Target, the mitochondrial 10 kDa heat shock protein from Clupeocephala: MALAFRKFLPLLDRVLVERLTAETVTKGGIMLPEKSQGKVLQATVVAVGPGSKGNLQPISVKVGEKVLLPEYGGTKVILDDKDYFLFRDGDILGKYME

Starting design, a minibinder of 79 residues: SPELEAMGEEPYEMMMEKGMDEEDVILQLQVTRQELAELYVELEENAGDEEKAAEIIEEIEEFEVLEEVILEYWEYLQQ

Computed backbone of the complex, before any changes:
């Protein structure tokens, strides 16, 4: 459950994510970006904003989905001594379907 | 303004419903101001693209409304 995130409100089209660990990515069989070092680009969505311009541009991802992040960007948000990252929905490169 | 007031009502209510305290609001404000700073840089980088610049300006205006709402909520907490 994402109850711990009720104290941060992603605004407009922003999506709060938690990056997967390097160990989690490797053991799960998720492909790392080829020769990418130092930054895990896979993440789990933990909170979503209401969307831009009301519901005219709804958020494309949902809480709990795994997504691929761009190599750059994102704003670090520290909640309860844990690192989260805020990205624009439109900057998320893709999501892993289940 | 009526536009400003209408845009800010839902976020204000959500912060109150979530029970956000002063530390939560300070973080919310810092993140919002960082988003604004990045949007101003993006606007300058895209000044020659009228369509893109207009989109960025609209987003700046929306975040500025939300920044004001966060400040109003912070003031409420201090009463």
């Amino acid at each position: 459950m994402a109850l711990a995130f009720r104290k941060f409100l992603p605004l407009l089209d922003r999506v709060l994510v938690e990056r997967l660990t390097a160990e989690t990515v490797t053991k799960g069989g998720i492909m790392l970006p080829e020769k990418s070092q130092g930054k895990v680009l896979q993440a789990t969505v933990v909170a979503v904003g209401p969307g831009s311009k009301g519901n005219l541009q709804p958020i494309s991802v949902k809480v709990g989905e795994k997504v691929l992040l761009p190599e750059y960007g994102g704003t670090k948000v520290i909640l309860d001594d844990k690192d989260y990252f805020l990205f624009r929905d439109g900057d998320i490169l893709g999501k892993y379907m289940e | 303004s009526p536009e400003l007031e209408a845009m800010g009502e839902e976020p204000y209510e959500m912060m109150m419903e979530k029970g956000m305290d002063e530390e939560d609001v300070i973080l919310q404000l810092q993140v919002t101001r960082q988003e604004l700073a990045e949007l101003y840089v993006e606007l300058e980088e895209n000044a020659g693209d009228e369509e893109k610049a207009a989109e960025i300006i609209e987003e700046i205006e929306e975040f500025e409304v939300l920044e004001e709402v966060i400040l109003e909520y912070w003031e409420y907490l201090q009463q």

The site combined a target loop, running from Arg6 to Asp13, with neighbouring strands. The loop presented the hydrophobic Phe8, Leu9, Leu11 and Leu12, while the strands contributed Thr75, Val77, Leu79 and the basic Arg14 and Arg88. The binder met this surface with three helices and the loop joining the first two.

All structures and binding outcomes here were computational predictions, not measurements. Each design was built from the current lead, initially the starting design, and compared with it.

## Design 1: position 28

Binder glutamine 28, in helix 2, was swapped to tryptophan. The glutamine had rested against target Phe8 and Leu9 and hydrogen-bonded to the Leu9 backbone. The predicted hold on the target was far looser. No reliable binding arrangement emerged, probably because the bulky indole could neither fit this spot nor reproduce the hydrogen bond.

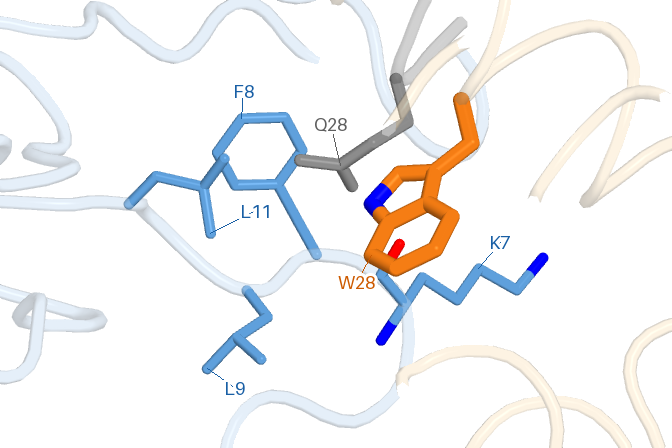
Binder glutamine 28 (gray) to tryptophan (orange), with target Lys7, Phe8, Leu9 and Leu11 (blue). Dashes in these pictures mark polar contacts in a single prediction; the description keeps to bonds found in a majority of the models.

## Design 2: position 59

In helix 3, binder glutamate 59 was changed to aspartate. It had formed a salt bridge with target Arg14, close to the like-charged Asp13. Relative to the current lead, the swap lowered predicted affinity. The bridge disappeared while the repulsion remained, suggesting that aspartate was too short to reach the arginine. Binder Glu35 also lost its hydrogen bond to target Thr75.

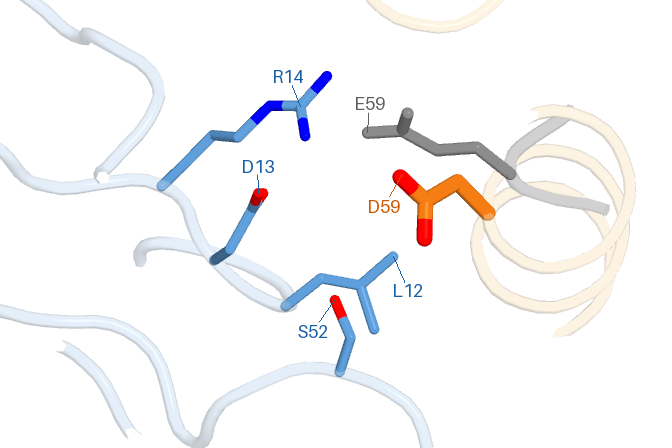
Binder glutamate 59 to aspartate, with target Leu12, Asp13 and Arg14.

## Design 3: position 20

Binder methionine 20, a loop residue touching target Lys7, was swapped to phenylalanine. Once this was done, the binder was predicted to grip far more tightly than the current lead. The ring contacted target Lys7, Phe8 and Leu9, probably covering more of the hydrophobic loop. Binder Pro11 and Leu27 gained contacts with target Leu11 and Phe8, respectively, and binder Asp24 formed a salt bridge with target Arg6. This design became the current lead.

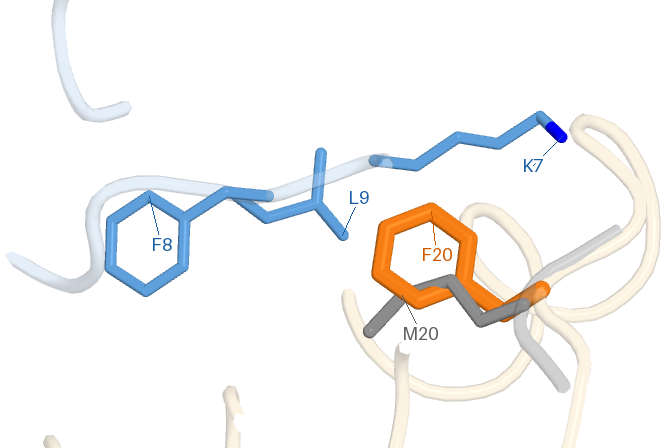
Binder methionine 20 to phenylalanine, with target Lys7, Phe8 and Leu9.

## Design 4: position 24

Binder aspartate 24, in helix 2, was changed to glutamate. It had paired with target Arg6, touched Lys7 and hydrogen-bonded to the Lys7 backbone. The modelled hold was neither appreciably tighter nor looser. Glutamate kept only the salt bridge, and the binder shifted: its Phe20 left target Lys7 and Phe8, while its Met14 traded target Leu9 for Leu11 and Pro50. Gains may have offset losses, and the swap was not kept.

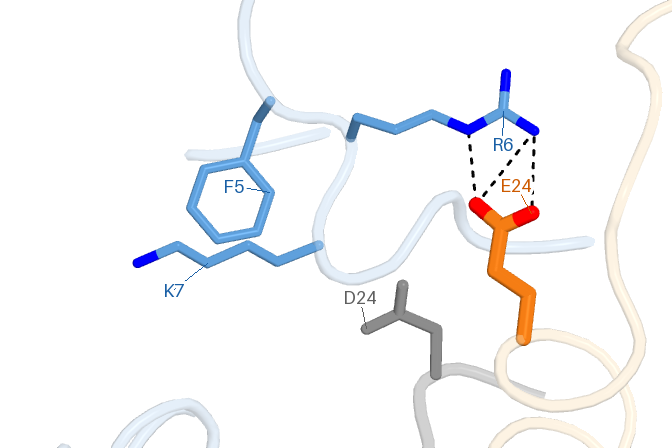
Binder aspartate 24 to glutamate, with target Phe5, Arg6 and Lys7.

## Design 5: positions 14 and 38

Two binder swaps were combined: methionine 14 to glutamine in helix 1, and glutamate 38 to lysine in helix 2. The methionine had lain against target Leu9, and the glutamate had grazed target Thr75. With the current lead as baseline, the pair raised predicted affinity. Gln14 kept the leucine contact, Lys38 hydrogen-bonded to target Thr75 and the Gly74 backbone, and binder Glu59 gained a salt bridge with target Arg88. These polar contacts plausibly helped, although neither swap was tested alone. Both were carried forward.

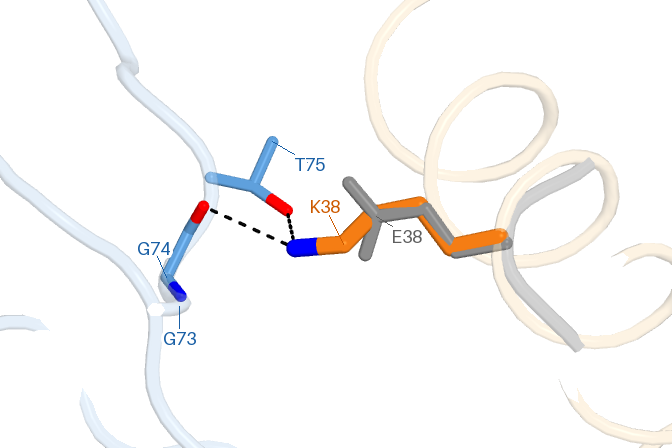
Binder glutamate 38 to lysine, with target Gly73, Gly74 and Thr75.

## Design 6: positions 59 and 66

Binder glutamate 59 was swapped to lysine and leucine 66 to phenylalanine, both in helix 3. The glutamate had bridged target Arg14 and Arg88, and the leucine had met target Leu11 and Leu12. The resulting binder was expected to grip far more loosely than the current lead. Lys59 paired with target Asp13 instead of the arginines, Phe66 kept both leucine contacts, and binder Met7 lost target Leu12. Charge reversal was a likely cause, though the larger ring may have contributed.

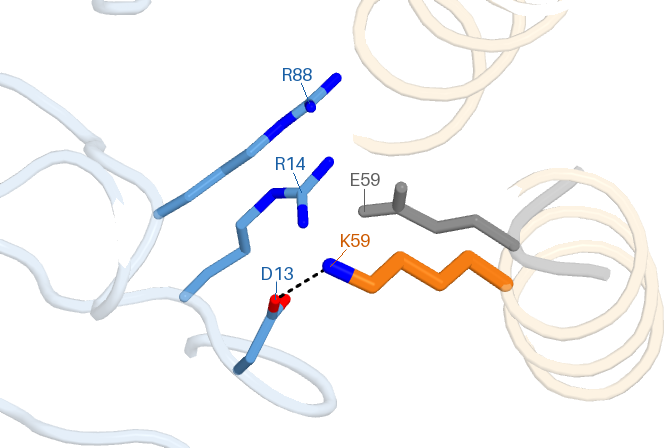
Binder glutamate 59 to lysine, with target Asp13, Arg14 and Arg88.

## Design 7: positions 31 and 63

The binder swaps were valine 31 to glutamate in helix 2 and phenylalanine 63 to glutamate in helix 3. The valine had contacted target Phe8 and Val77, and the phenylalanine target Leu11, Leu12 and Arg14. The computed hold was far looser, and the binder could not be placed with confidence. Burying carboxylates against hydrophobic side chains is costly, which could have mattered at either position.

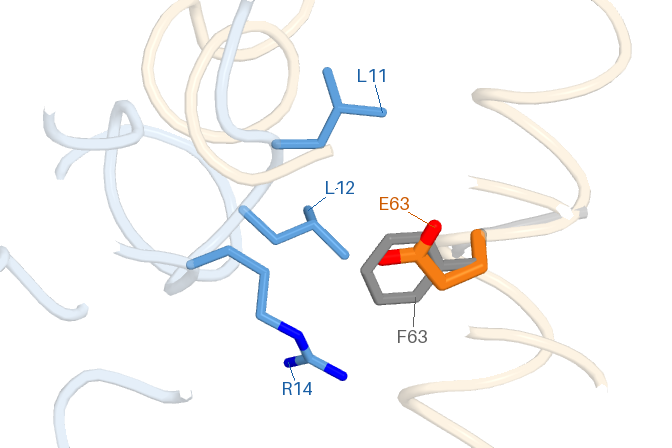
Binder phenylalanine 63 to glutamate, overlaid on the earlier pose, with target Leu11, Leu12 and Arg14.

## Design 8: position 24

Binder aspartate 24 to glutamate was tried again, now alongside Gln14 and Lys38. The aspartate had still engaged target Arg6 and Lys7. Predicted affinity stayed near that of the current lead. Glutamate touched both residues and kept the backbone hydrogen bond, while its salt bridge moved to target Lys7. Either acid apparently suited this basic patch, and aspartate was retained.

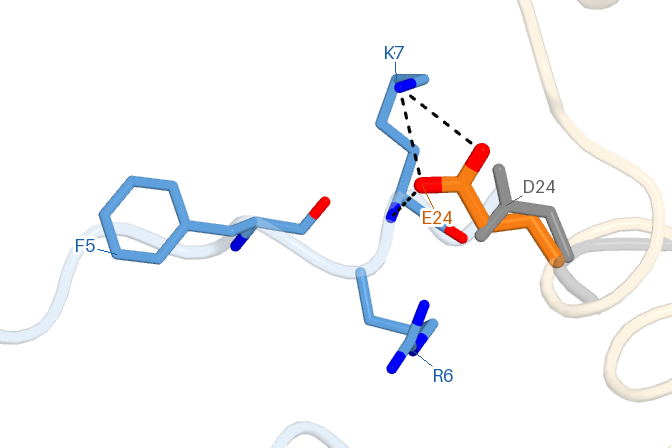
Binder aspartate 24 to glutamate, beside target Phe5, Arg6 and Lys7.

## Design 9: position 11

Binder proline 11, which touched target Leu11 from helix 1, was changed to leucine. With this swap, the binder was predicted to grip about as tightly as the current lead. The new side chain met the same target residue, seemingly adding little, and binder Gln14 lost contact with target Leu9. Proline stayed.

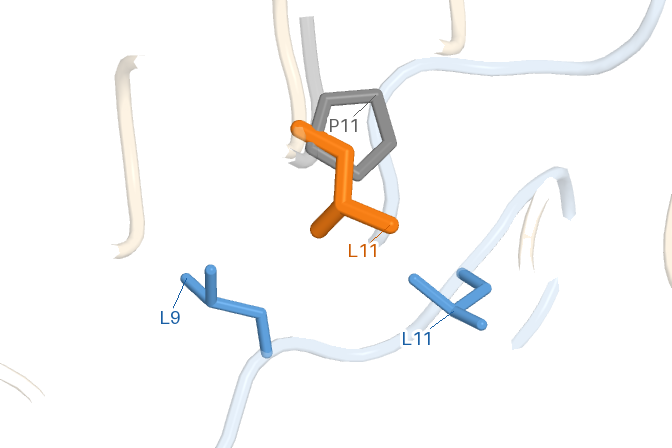
Binder proline 11 to leucine, with target Leu9 and Leu11.

## Design 10: positions 28 and 39

In helix 2, binder glutamine 28 was swapped to serine and leucine 39 to lysine. The glutamine had bonded to the target Leu9 backbone, while the leucine had only brushed target Arg14 and Arg88. The predicted hold was far looser, with no dependable model of the complex. Serine may have been too short for the bond, and lysine may have repelled the arginines.

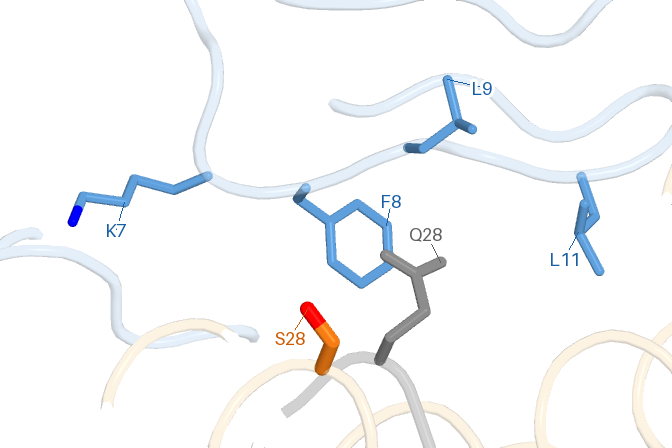
Binder glutamine 28 to serine, with target Lys7, Phe8, Leu9 and Leu11.

## Design 11: position 28

Binder glutamine 28, seated against target Phe8 and Leu9, was changed to threonine. Against the current lead, this single swap greatly lowered computed affinity. Threonine only skimmed target Lys7, Phe8 and Leu9, and the backbone hydrogen bond was gone. Together with the tryptophan result, this suggested that the position needed glutamine's slender reach and terminal amide.

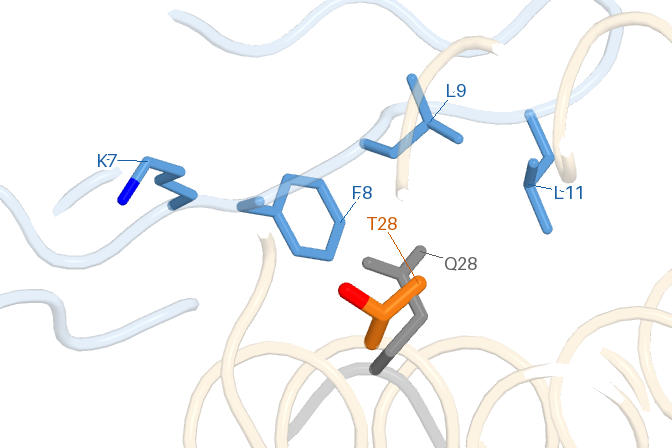
Binder glutamine 28 to threonine, with target Lys7, Phe8, Leu9 and Leu11.

## Design 12: positions 24 and 35

Binder aspartate 24 was swapped to tyrosine and glutamate 35 to tryptophan, both in helix 2. The aspartate had engaged target Arg6 and Lys7, and the glutamate target Arg14, Thr75 and Leu86. The binder was then expected to grip far more loosely than the current lead. Tyr24 newly reached target Leu79 and Asp80, and Trp35 added target Phe87 and Arg88. However, both positions lost their salt bridges, as did binder Glu23 with target Arg6. The added packing apparently could not replace charge pairing.

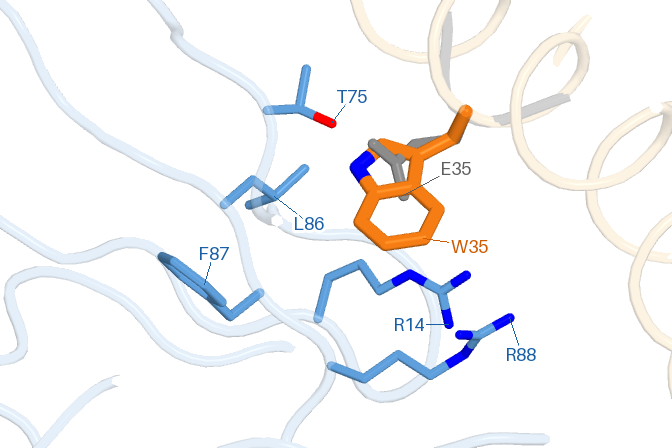
Binder glutamate 35 to tryptophan, with target Arg14, Thr75, Leu86, Phe87 and Arg88.

## Design 13: positions 15 and 59

The binder swaps were methionine 15 to lysine and glutamate 59 to alanine. The methionine, in helix 1, had lightly touched target Leu9, and the glutamate had bridged target Arg14 and Arg88. The modelled hold was far looser, and the binder's placement was uncertain. Losing the carboxylate fitted the earlier results at position 59, but an effect of the lysine could not be excluded.

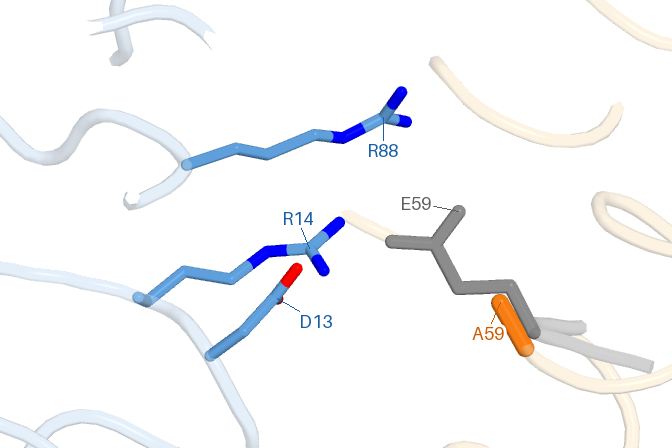
Binder glutamate 59 to alanine, with target Asp13, Arg14 and Arg88.

## Design 14: position 19

Binder glycine 19, a loop residue in marginal contact with target Lys7, was changed to tyrosine. Predicted affinity fell far below that of the current lead. Tyrosine lay against target Arg6, and packing on the target's loop leucines passed from binder Met7, Pro11 and Gln14 to Tyr12, Met15 and Thr32. These exchanges did not clearly explain so large a drop; the binder loop may have needed glycine's backbone freedom.

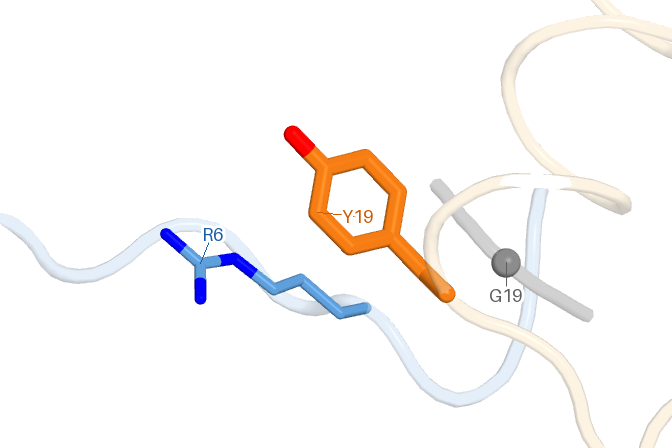
Binder glycine 19 to tyrosine, with target Arg6.

## Design 15: positions 24 and 38

Binder aspartate 24 was swapped to asparagine and lysine 38 to valine. The aspartate had bonded to target Arg6 and Lys7, and the lysine to target Gly74 and Thr75. With both swaps made, the binder was predicted to grip far more loosely than the current lead. Asn24 merely touched target Lys7, Val38 made no lasting contact, and binder Glu23 lost its bridge to target Arg6. Polar losses at either position could have been responsible.

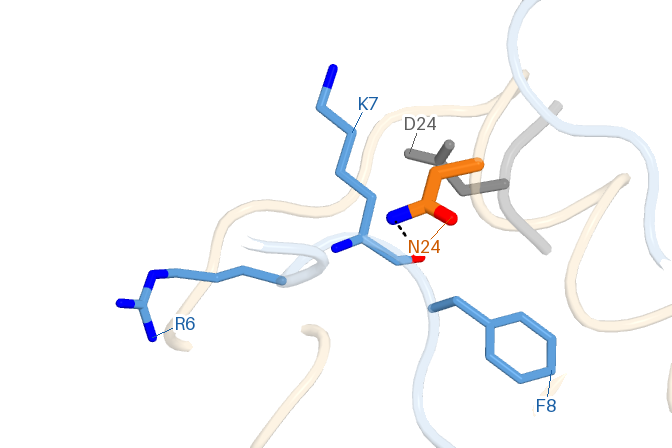
Binder aspartate 24 to asparagine, with target Arg6, Lys7 and Phe8.

## Design 16: positions 23 and 39

In helix 2, binder glutamate 23 was changed to aspartate and leucine 39 to arginine. The glutamate had paired with target Arg6, and the leucine had sat at the edge of target Arg14 and Arg88. The computed hold was looser. Asp23 scarcely reached target Arg6, Arg39 placed positive charge beside the other two arginines, and binder Glu59 lost its bridge to target Arg88. Shorter reach and repulsion were both plausible causes.

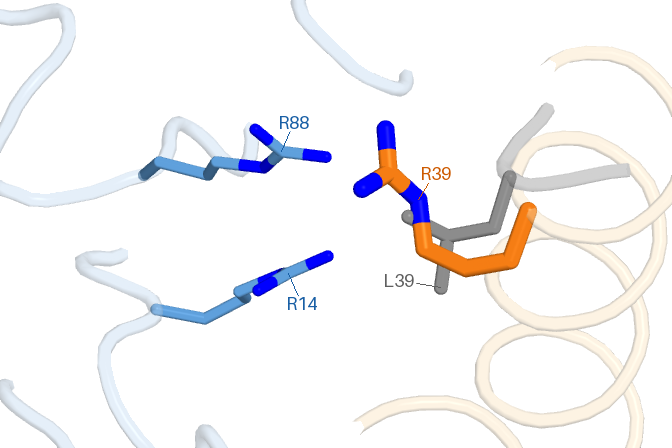
Binder leucine 39 to arginine, with target Arg14 and Arg88.

## Design 17: positions 19 and 27

Binder glycine 19 was swapped to asparagine and leucine 27 to glutamate. The glycine had grazed target Lys7, while the leucine, in helix 2, had nestled against target Phe8, Val77 and Leu79. Compared with the current lead, the pair sharply lowered predicted affinity and yielded no trustworthy complex. A charge on the hydrophobic patch, a more constrained binder loop, or both may have been responsible.

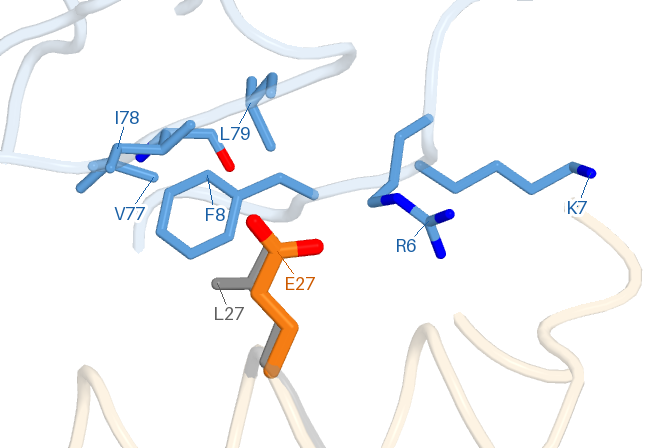
Binder leucine 27 to glutamate, overlaid on the earlier pose, with target Phe8, Val77 and Leu79.

## The resulting interface

Design 5 was the best overall, with predicted binding far stronger than at the start. It carried methionine 14 to glutamine, methionine 20 to phenylalanine and glutamate 38 to lysine.

Final sequence: SPELEAMGEEPYEQMMEKGFDEEDVILQLQVTRQELAKLYVELEENAGDEEKAAEIIEEIEEFEVLEEVILEYWEYLQQ

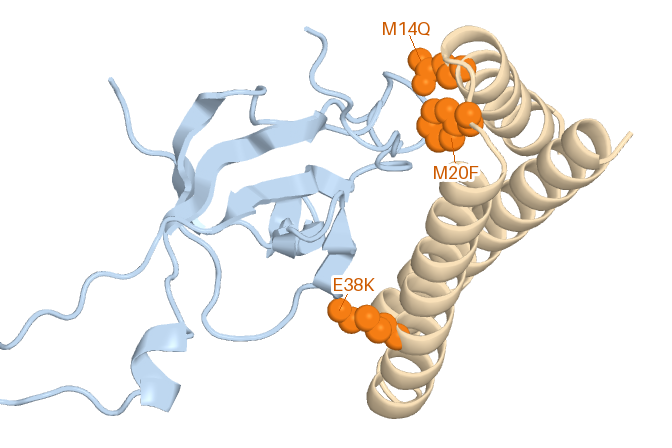
The final complex, with the target pale blue, the binder pale orange and side chains that differ from the start as orange spheres.

The predictions favored a binder that covered the target's hydrophobic loop and bonded to its backbone. Single swaps gave the clearest support to binder Gln28, whose amide reached the target Leu9 backbone, and binder Phe20, whose ring spanned target Lys7 to Leu9. Paired swaps suggested keeping binder positions 27, 31 and 63 hydrophobic, facing target Phe8, Val77, Leu79, Leu11 and Leu12.

Around that core, the predictions favored acids opposite the target's basic residues: glutamate at binder position 59 for target Arg14 and Arg88, and either acid at 24 for target Arg6 and Lys7. Binder Glu23, Glu35 and Lys38 also appeared useful, though each was changed only in combination. Best avoided were shorter or bulkier residues at binder position 28, a shorter acid at 59 and a large replacement for glycine 19. Less certainly, the predictions disfavored positive charge at 39, acids on the hydrophobic face, and trading salt bridges for aromatic bulk.